The starting design is a nanobody modelled against a bacterial MerR family transcriptional regulator.

Target sequence: MSKVITAKEIASRFNLSYQVINRYTNAGLLQVVSKKGNIRMYDQLITEKRLKQILELINEGYPFVLIRKKIIGI

Starting nanobody: QVQLVESGGGLVQAGDSLTLSCAASGRTSGIFYLGWFRQHPGKEREFVASIFVPLGKTYYADSVKGRFTISRDDVKNMVYLQMNSLKPEDTAVYYCAASDYDSGRLRAEEYNYWGQGTQVTVSS

Backbone model:
Amino acid sequence: MSKVITAKEIASRFNLSYQVINRYTNAGLLQVVSKKGNIRMYDQLITEKRLKQILELINEGYPFVLIRKKIIGI
Amino acid sequence: QVQLVESGGGLVQAGDSLTLSCAASGRTSGIFYLGWFRQHPGKEREFVASIFVPLGKTYYADSVKGRFTISRDDVKNMVYLQMNSLKPEDTAVYYCAASDYDSGRLRAEEYNYWGQGTQVTVSS
């Protein structure tokens, strides 16, 4: 497991809001690996790879429903 | 939630360069696209350039490729349009625009925040 980081740290690296990270997490696209109090923690390498996949699909014009289907099958 | 203010327009001669600026303020996190559109007299706004903010990828209308450059300063929340080799047909009101939708990039109706516009006039 690579470095464990917060939703805010990931959002900052991708110029996103942490609300977007939470939305993608709640949709099953990102996986929480642990919690520190109320703060969701993520594996940095796995999560950044997945975010790039999501963002590339957004940039290609895929609607969010189809992105979920392509990535997690629902 | 996002306010956009353009500046830098003016009167220039054909062949000149001009840089437009757009100050973004308010809730700027979560913006997916930043772009420039222009409106010629009596016509609809047309796409000029955009940035897909999360990945920094840029897009240009064919009419401006090689002459115009869009760029962004994340720290200052500024968007720029460097316009080189200006032609009289570049005369228009230029608008800064932003979208917080996960989609859209080239069509004006997909942008939900707009600046007031700044006039660029290129004389021959």
């Amino acid at each position: 497991m690579s470095k464990v980081i917060t939703a805010k740290e990931i959002a900052s690296r991708f110029n996103l809001s942490y609300q977007v990270i939470n939305r993608y997490t709640n949709a099953g696209l990102l996986q929480v690996v642990s919690k520190k109090g109320n703060i969701r923690m993520y594996d940095q390498l796995i999560t950044e790879k997945r975010l790039k996949q999501i963002l590339e699909l957004i940039n290609e014009g895929y609607p969010f429903v189809l992105i979920r289907k392509k990535i997690i099958g629902i | 939630q996002v306010q956009l203010v353009e500046s830098g327009g003016g009167l220039v001669q054909a062949g000149d360069s001009l840089t437009l600026s757009c100050a973004a303020s308010g809730r700027t996190s979560g913006i997916f696209y930043l772009g420039w559109f222009r409106q010629h007299p009596g016509k609809e706004r047309e796409f000029v350039a955009s940035i897909f903010v999360p990945l920094g990828k840029t897009y240009y209308a064919d009419s401006v490729k090689g002459r115009f450059t869009i760029s962004r300063d994340d720290v200052k929340n500024m968007v720029y349009l460097q316009m080189n080799s200006l032609k009289p047909e570049d005369t228009a009101v230029y608008y800064c625009a932003a979208s917080d939708y996960d989609s859209g990039r080239l069509r004006a109706e997909e942008y939900n925040y707009w600046g007031q516009g700044t006039q660029v006039t290129v004389s021959s």

Every structure and binding outcome here is a computed prediction, with no affinity measurement behind it. Residues are numbered sequentially along each chain, not by an antibody scheme.

The nanobody sits on a largely helical patch of the target. In CDR1, F32 rests on target L16. In CDR2, F52 lies against target L55, I58 and N59, V53 against target N15, and P54 against target L16 and L55. The nanobody's own L55 meets target L55 and E56, while its Y59 hydrogen-bonds to target N59. From CDR3, D102 forms a salt bridge with target R23, hydrogen-bonds to target Y24 and leans on target I58, and R105 hydrogen-bonds to the backbone of target N59. This design is the current lead as the rounds begin.

## Round 1: F32L

In prediction, F32L is a setback. The original phenylalanine covers target L16, whereas the leucine variant cannot be placed reliably on the target. Leucine is still hydrophobic, so the likely problem is its smaller size and lack of a broad, flat ring. F32 stays.

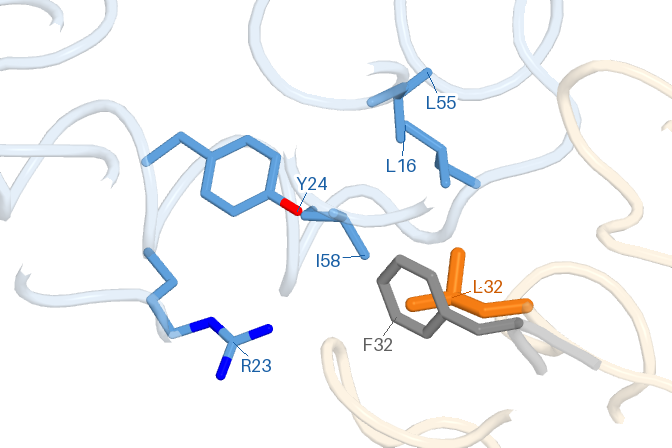
F32L near target L16, R23, Y24, L55 and I58, with the old side chain in gray, the new one in orange and target residues in blue. In every panel, a dashed line is a polar contact in that particular model; the text counts only contacts that most of the models share.

## Round 2: L55I, Y59W and R105S

The predicted affinity with L55I, Y59W and R105S trails that of the current lead. Isoleucine changes the shape of the side chain facing target L55 and E56, while tryptophan and serine remove the groups that hydrogen-bond to target N59. Any of these could matter, but the variant's binding mode is uncertain and the effects cannot be separated. None is kept.

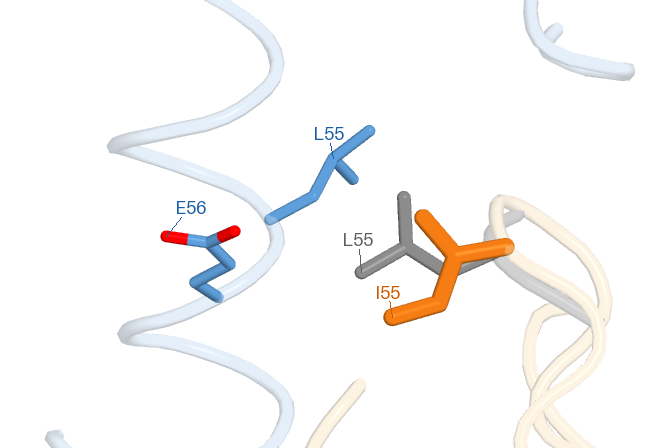
L55I beside target L55 and E56, with the variant laid onto the earlier design's pose.

## Round 3: S103I

With S103I, the design matches the current lead in predicted binding. This CDR3 serine only grazes target I58, so there may be little to lose here. The isoleucine variant has no dependable pose to show whether the added hydrophobic bulk finds a partner. S103 stays.

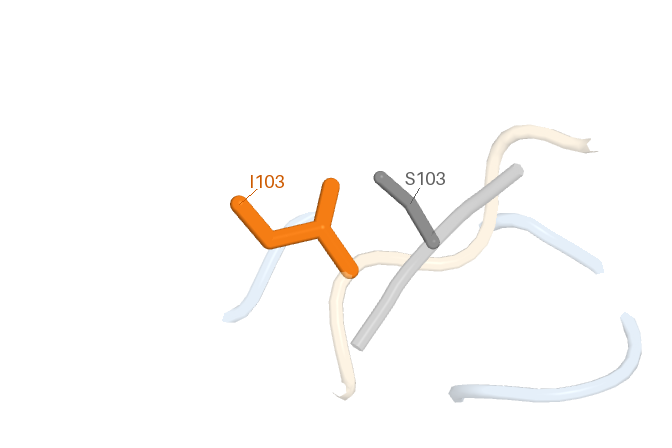
S103I, with no target residue close enough to be drawn.

## Round 4: F32Y, F52L and P54V

Given F32Y, F52L and P54V, binding is expected to diminish. All of them alter the hydrophobic contact with target L16, L55 and I58: tyrosine adds a polar hydroxyl, leucine removes a ring, and valine gives up proline's restraint on the loop. A poorer fit is plausible, though no clear pose emerges and no single replacement can be blamed. The set is dropped.

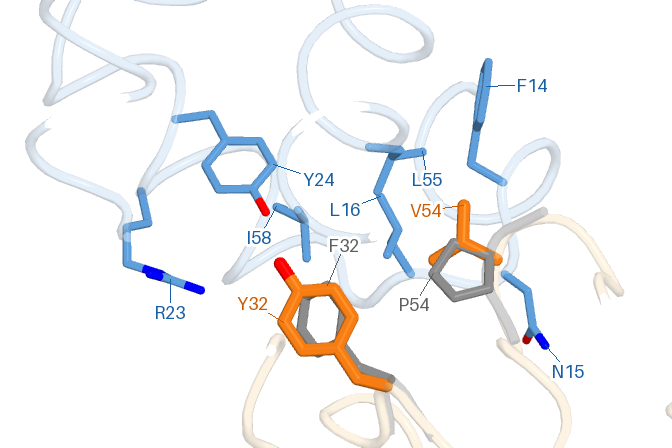
F32Y and P54V, laid onto the earlier design's pose, near target F14, N15, L16, L55 and I58.

## Round 5: K57R

Relative to the current lead, K57R makes the predicted interaction neither stronger nor weaker. The CDR2 lysine just brushes target N59. Arginine forms a salt bridge with target E56, and nanobody F32 picks up target V20 as well. These contacts bring no overall gain, perhaps because a surface ion pair does little more than replace interactions with water. K57 stays.

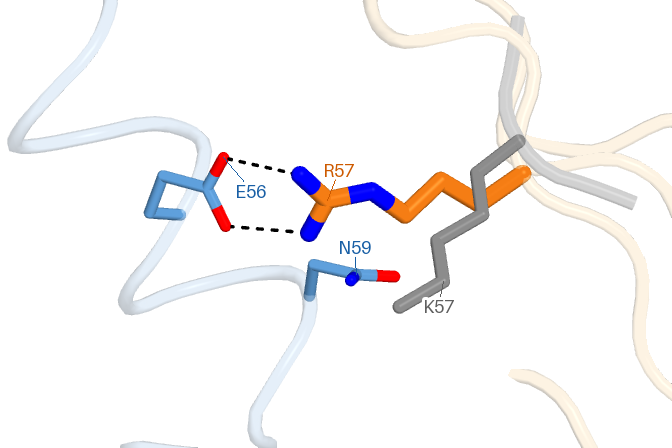
K57R with target E56 and N59.

## Round 6: F32W

With F32W, modelled binding gets better. Phenylalanine rests on target L16, but tryptophan spreads across target L16, V20, L55 and I58. The larger ring system appears to fill a hydrophobic hollow that phenylalanine only partly covers, which also fits the loss with leucine in round 1. The F32W design becomes the current lead.

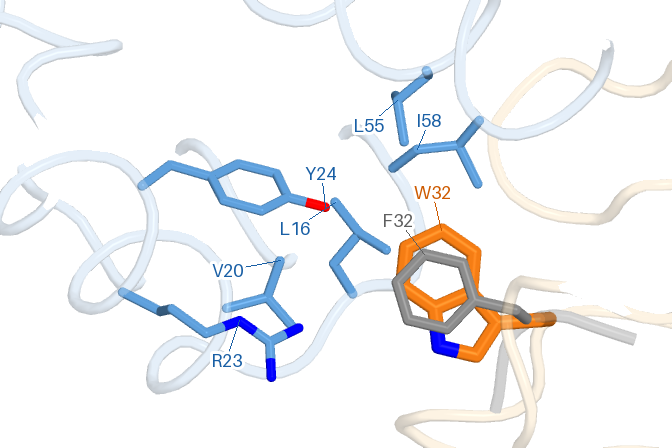
F32W among target L16, V20, R23, Y24, L55 and I58.

## Round 7: V53A, L55F and Y59R

Together, V53A, L55F and Y59R are a large predicted setback. Alanine shortens the side chain lying on target N15, phenylalanine puts a rigid ring where leucine meets target L55 and E56, and arginine replaces a tyrosine that both touches and hydrogen-bonds to target N59. The variant has no trustworthy placement, so the cause remains open. All are discarded.

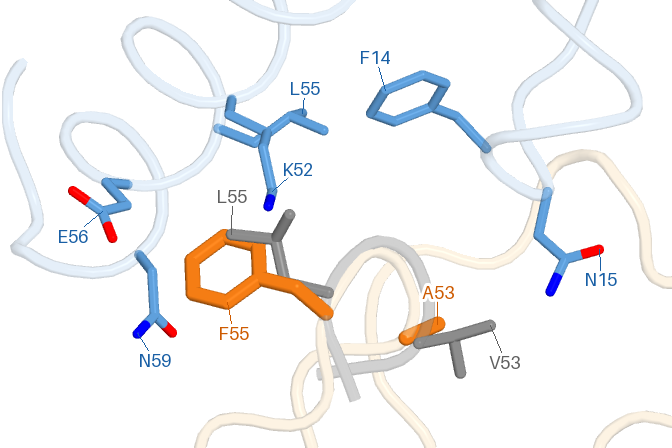
L55F and V53A near target F14, N15, K52, L55, E56 and N59.

## Round 8: R105E

The computed affinity with R105E falls below that of the current lead. Arginine donates a hydrogen bond to the backbone of target N59, which a glutamate side chain cannot do. The charge reversal may also be unwelcome near target E60, though the pose is too uncertain to confirm either explanation. R105 stays.

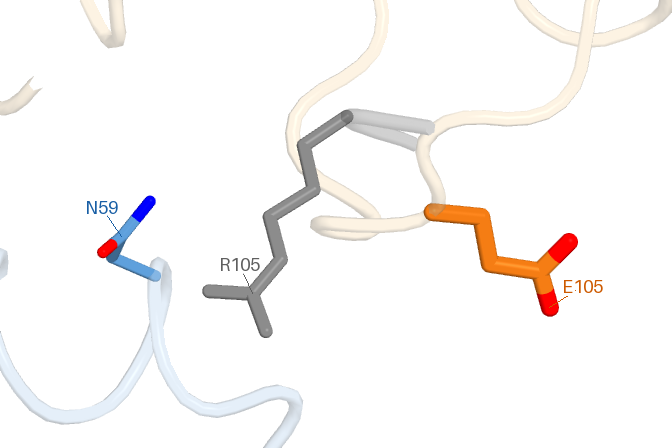
R105E near target N59, with the variant laid onto the earlier design's pose.

## Round 9: Y33R, D102E and Y111F

The combination of Y33R, D102E and Y111F far outperforms the current lead in prediction. In the F32W design, D102 touches target I58 but no longer shows its starting polar contacts. E102, longer by a methylene, keeps that packing and restores the salt bridge to target R23 and the hydrogen bond to target Y24.

In CDR1, Y33 hydrogen-bonds to target N59, while R33 only skims target I58 and N59. Position 111 has no lasting contact with the target as either residue. Glutamate's extra reach is an attractive explanation, but this round does not isolate it. All three replacements go into the current lead.

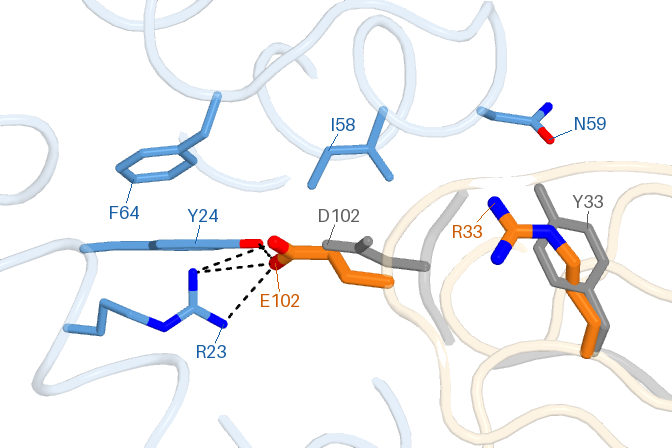
D102E and Y33R with target R23, Y24, I58, N59 and F64.

## Round 10: F52T

Given F52T, binding is expected to drop sharply. The phenylalanine lies across target L55, I58 and N59, and without it the complex has no well-defined arrangement. Threonine is probably too small and polar to cover this stretch of helix. Because the replacement stands alone, it is direct evidence that the predicted interface depends on F52, which stays.

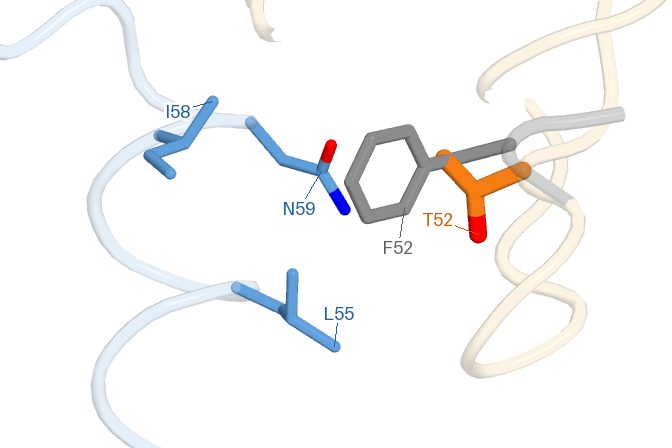
F52T against target L55, I58 and N59.

## Round 11: E102Y

Relative to the current lead, E102Y makes the predicted interaction much weaker. Tyrosine still lies against target I58, but the salt bridge to target R23 and the hydrogen bond to target Y24 disappear. Nanobody R33 gains a hydrogen bond to target N59, which does not make up the difference. This suggests that the carboxylate is what matters at 102, and glutamate is retained.

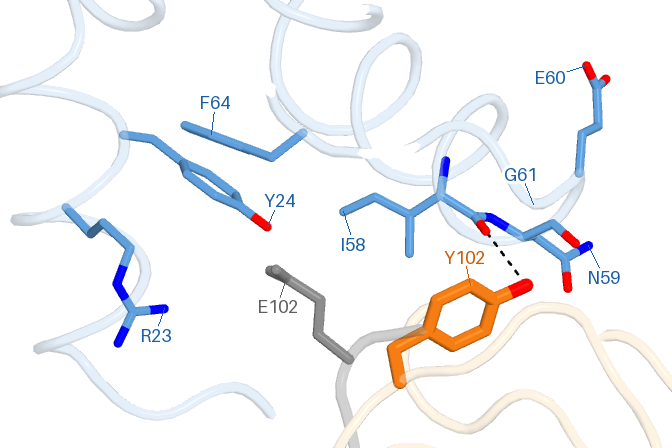
E102Y near target R23, Y24, I58, N59 and F64.

## Round 12: V53F, L55E and R105I

With V53F, L55E and R105I, modelled binding gets much worse. Phenylalanine adds bulk where valine meets target N15. Glutamate takes the place of a leucine lying on target L55 and E56, so it could face both a greasy neighbour and a like charge. Isoleucine replaces an arginine that now only grazes target N59 and E60. With no reliable pose, these remain possible causes, and the set is dropped.

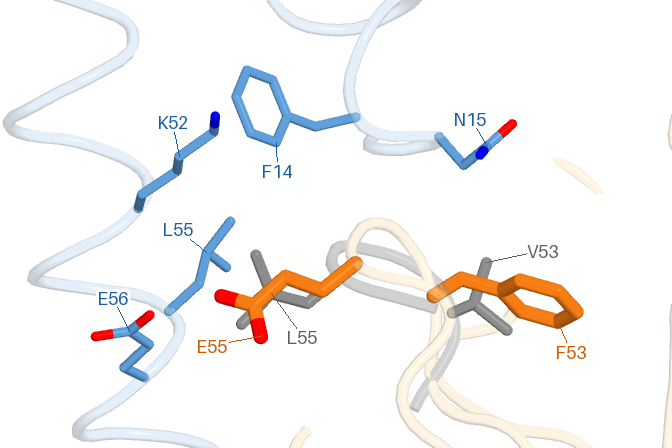
L55E and V53F, laid onto the earlier design's pose, near target F14, N15, K52, L55 and E56.

## Round 13: W32I

On its own, W32I is a major predicted setback. Tryptophan spans target L16, V20, L55 and I58, whereas isoleucine makes only glancing contact with I58. Nanobody E102 also loses its hydrogen bond to target Y24 and its packing on I58.

New contacts do not compensate: nanobody R33 hydrogen-bonds to target N59, including its backbone, and nanobody Y101 reaches target V20. The large ring seems both to fill the hollow and to help seat CDR3. W32 stays.

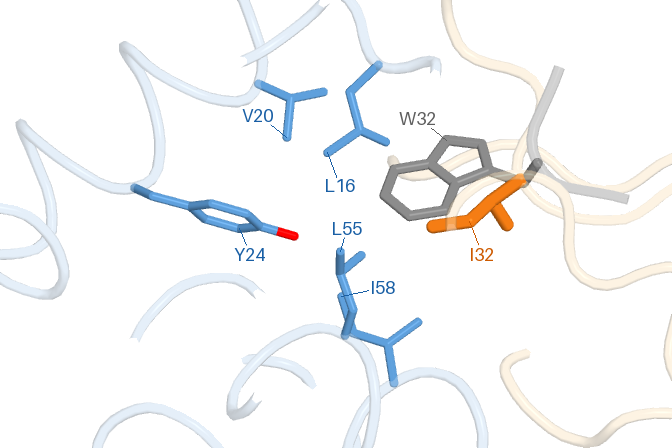
W32I among target L16, V20, Y24, L55 and I58.

## Round 14: S29T, F52V and Y59D

The predicted affinity with S29T, F52V and Y59D lags far behind the current lead. S29 in CDR1 shares a backbone-to-backbone hydrogen bond with target S17, which threonine could in principle keep. Valine removes the ring covering target L55, I58 and N59, and aspartate is much shorter than the tyrosine that bonds to target N59. Round 10 makes F52V a reasonable suspect, but the placement is unresolved and the others may contribute. None is carried forward.

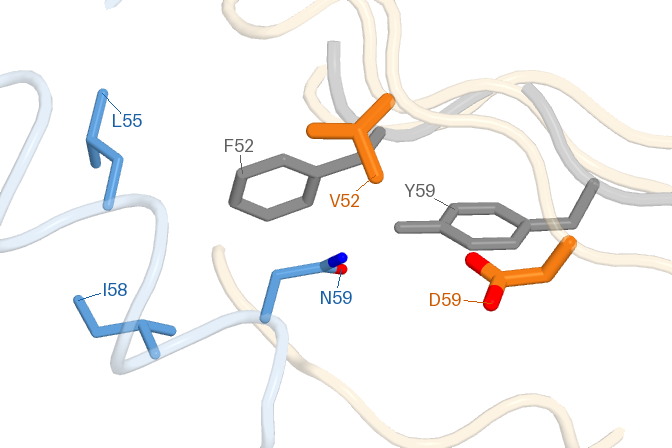
F52V and Y59D with target L55, I58 and N59.

## Round 15: E102W

In prediction, E102W substantially underperforms the current lead. Like tyrosine, tryptophan keeps contact with target I58 but gives up the polar links to target R23 and Y24. Nanobody R33 again finds target N59, while nanobody W32 loses target V20. Aromatic bulk apparently cannot stand in for the negative charge here, so E102 stays.

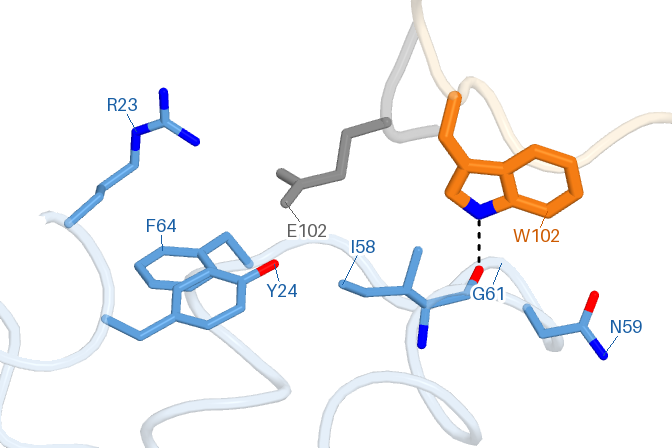
E102W near target R23, Y24, I58, N59 and F64.

## Round 16: Y59K

Given Y59K, binding is expected to improve. Tyrosine hydrogen-bonds to target N59, and lysine instead reaches that residue's backbone. Nanobody R33 gains a hydrogen bond to target N59, and nanobody G104 forms a backbone-to-backbone bond with target I58.

A slim, flexible donor may let the loops settle more closely around the end of this helix. Tryptophan, arginine and aspartate at 59 appear only alongside other replacements, so a general preference for positive charge is not established. Y59K joins the current lead.

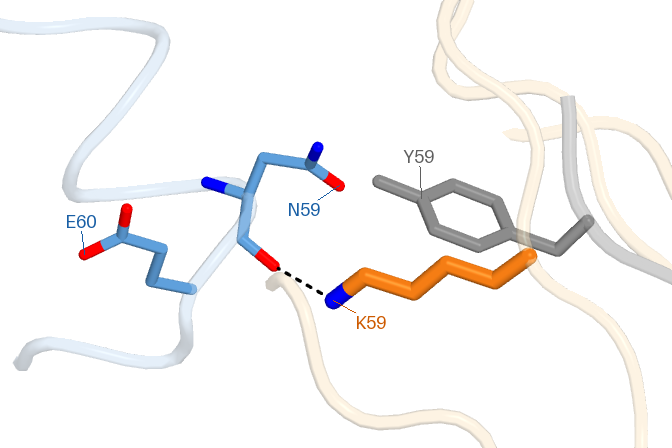
Y59K beside target N59 and E60.

## The resulting design

The best design overall carries F32W, Y33R, Y59K, D102E and Y111F. It is predicted to bind far better than the start, with a confidently modelled interface.

Final nanobody: QVQLVESGGGLVQAGDSLTLSCAASGRTSGIWRLGWFRQHPGKEREFVASIFVPLGKTKYADSVKGRFTISRDDVKNMVYLQMNSLKPEDTAVYYCAASDYESGRLRAEEFNYWGQGTQVTVSS

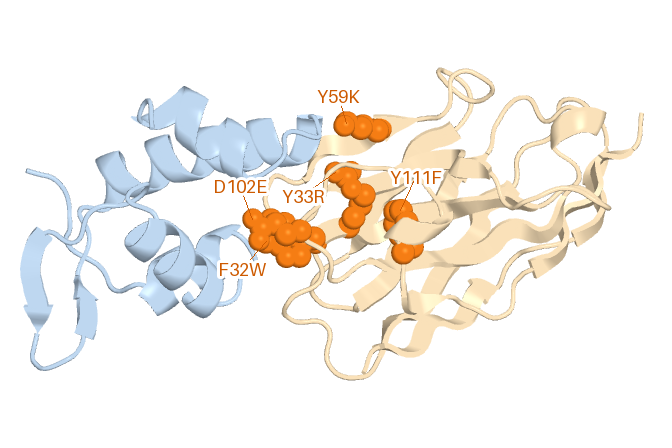
The whole final complex, with the target in pale blue, the nanobody in pale orange and side chains that differ from the start as orange spheres.

## What this target wants

The predictions favor large aromatic side chains over the hydrophobic patch formed by target L16, V20, L55 and I58: tryptophan at nanobody position 32 and phenylalanine at 52. Nanobody V53, P54 and L55 extend the contact toward target F14, N15 and E56, though their individual importance is untested.

Around that core, they favor an acid at nanobody 102, glutamate in the best design, to engage target R23 and Y24. Hydrogen-bond donors suit the region around target I58 and N59, supplied by nanobody K59, R33 and the G104 backbone. Nanobody K57 ends up paired with target E56, but arginine at 57 and isoleucine at 103 bring no predicted gain when tried.

The replacements to avoid, by these predictions, are smaller aliphatic residues at 32, a small polar residue at 52, aromatics at 102 and an acid at 105. New contacts elsewhere do not make up for losing the tryptophan at 32 or the carboxylate at 102.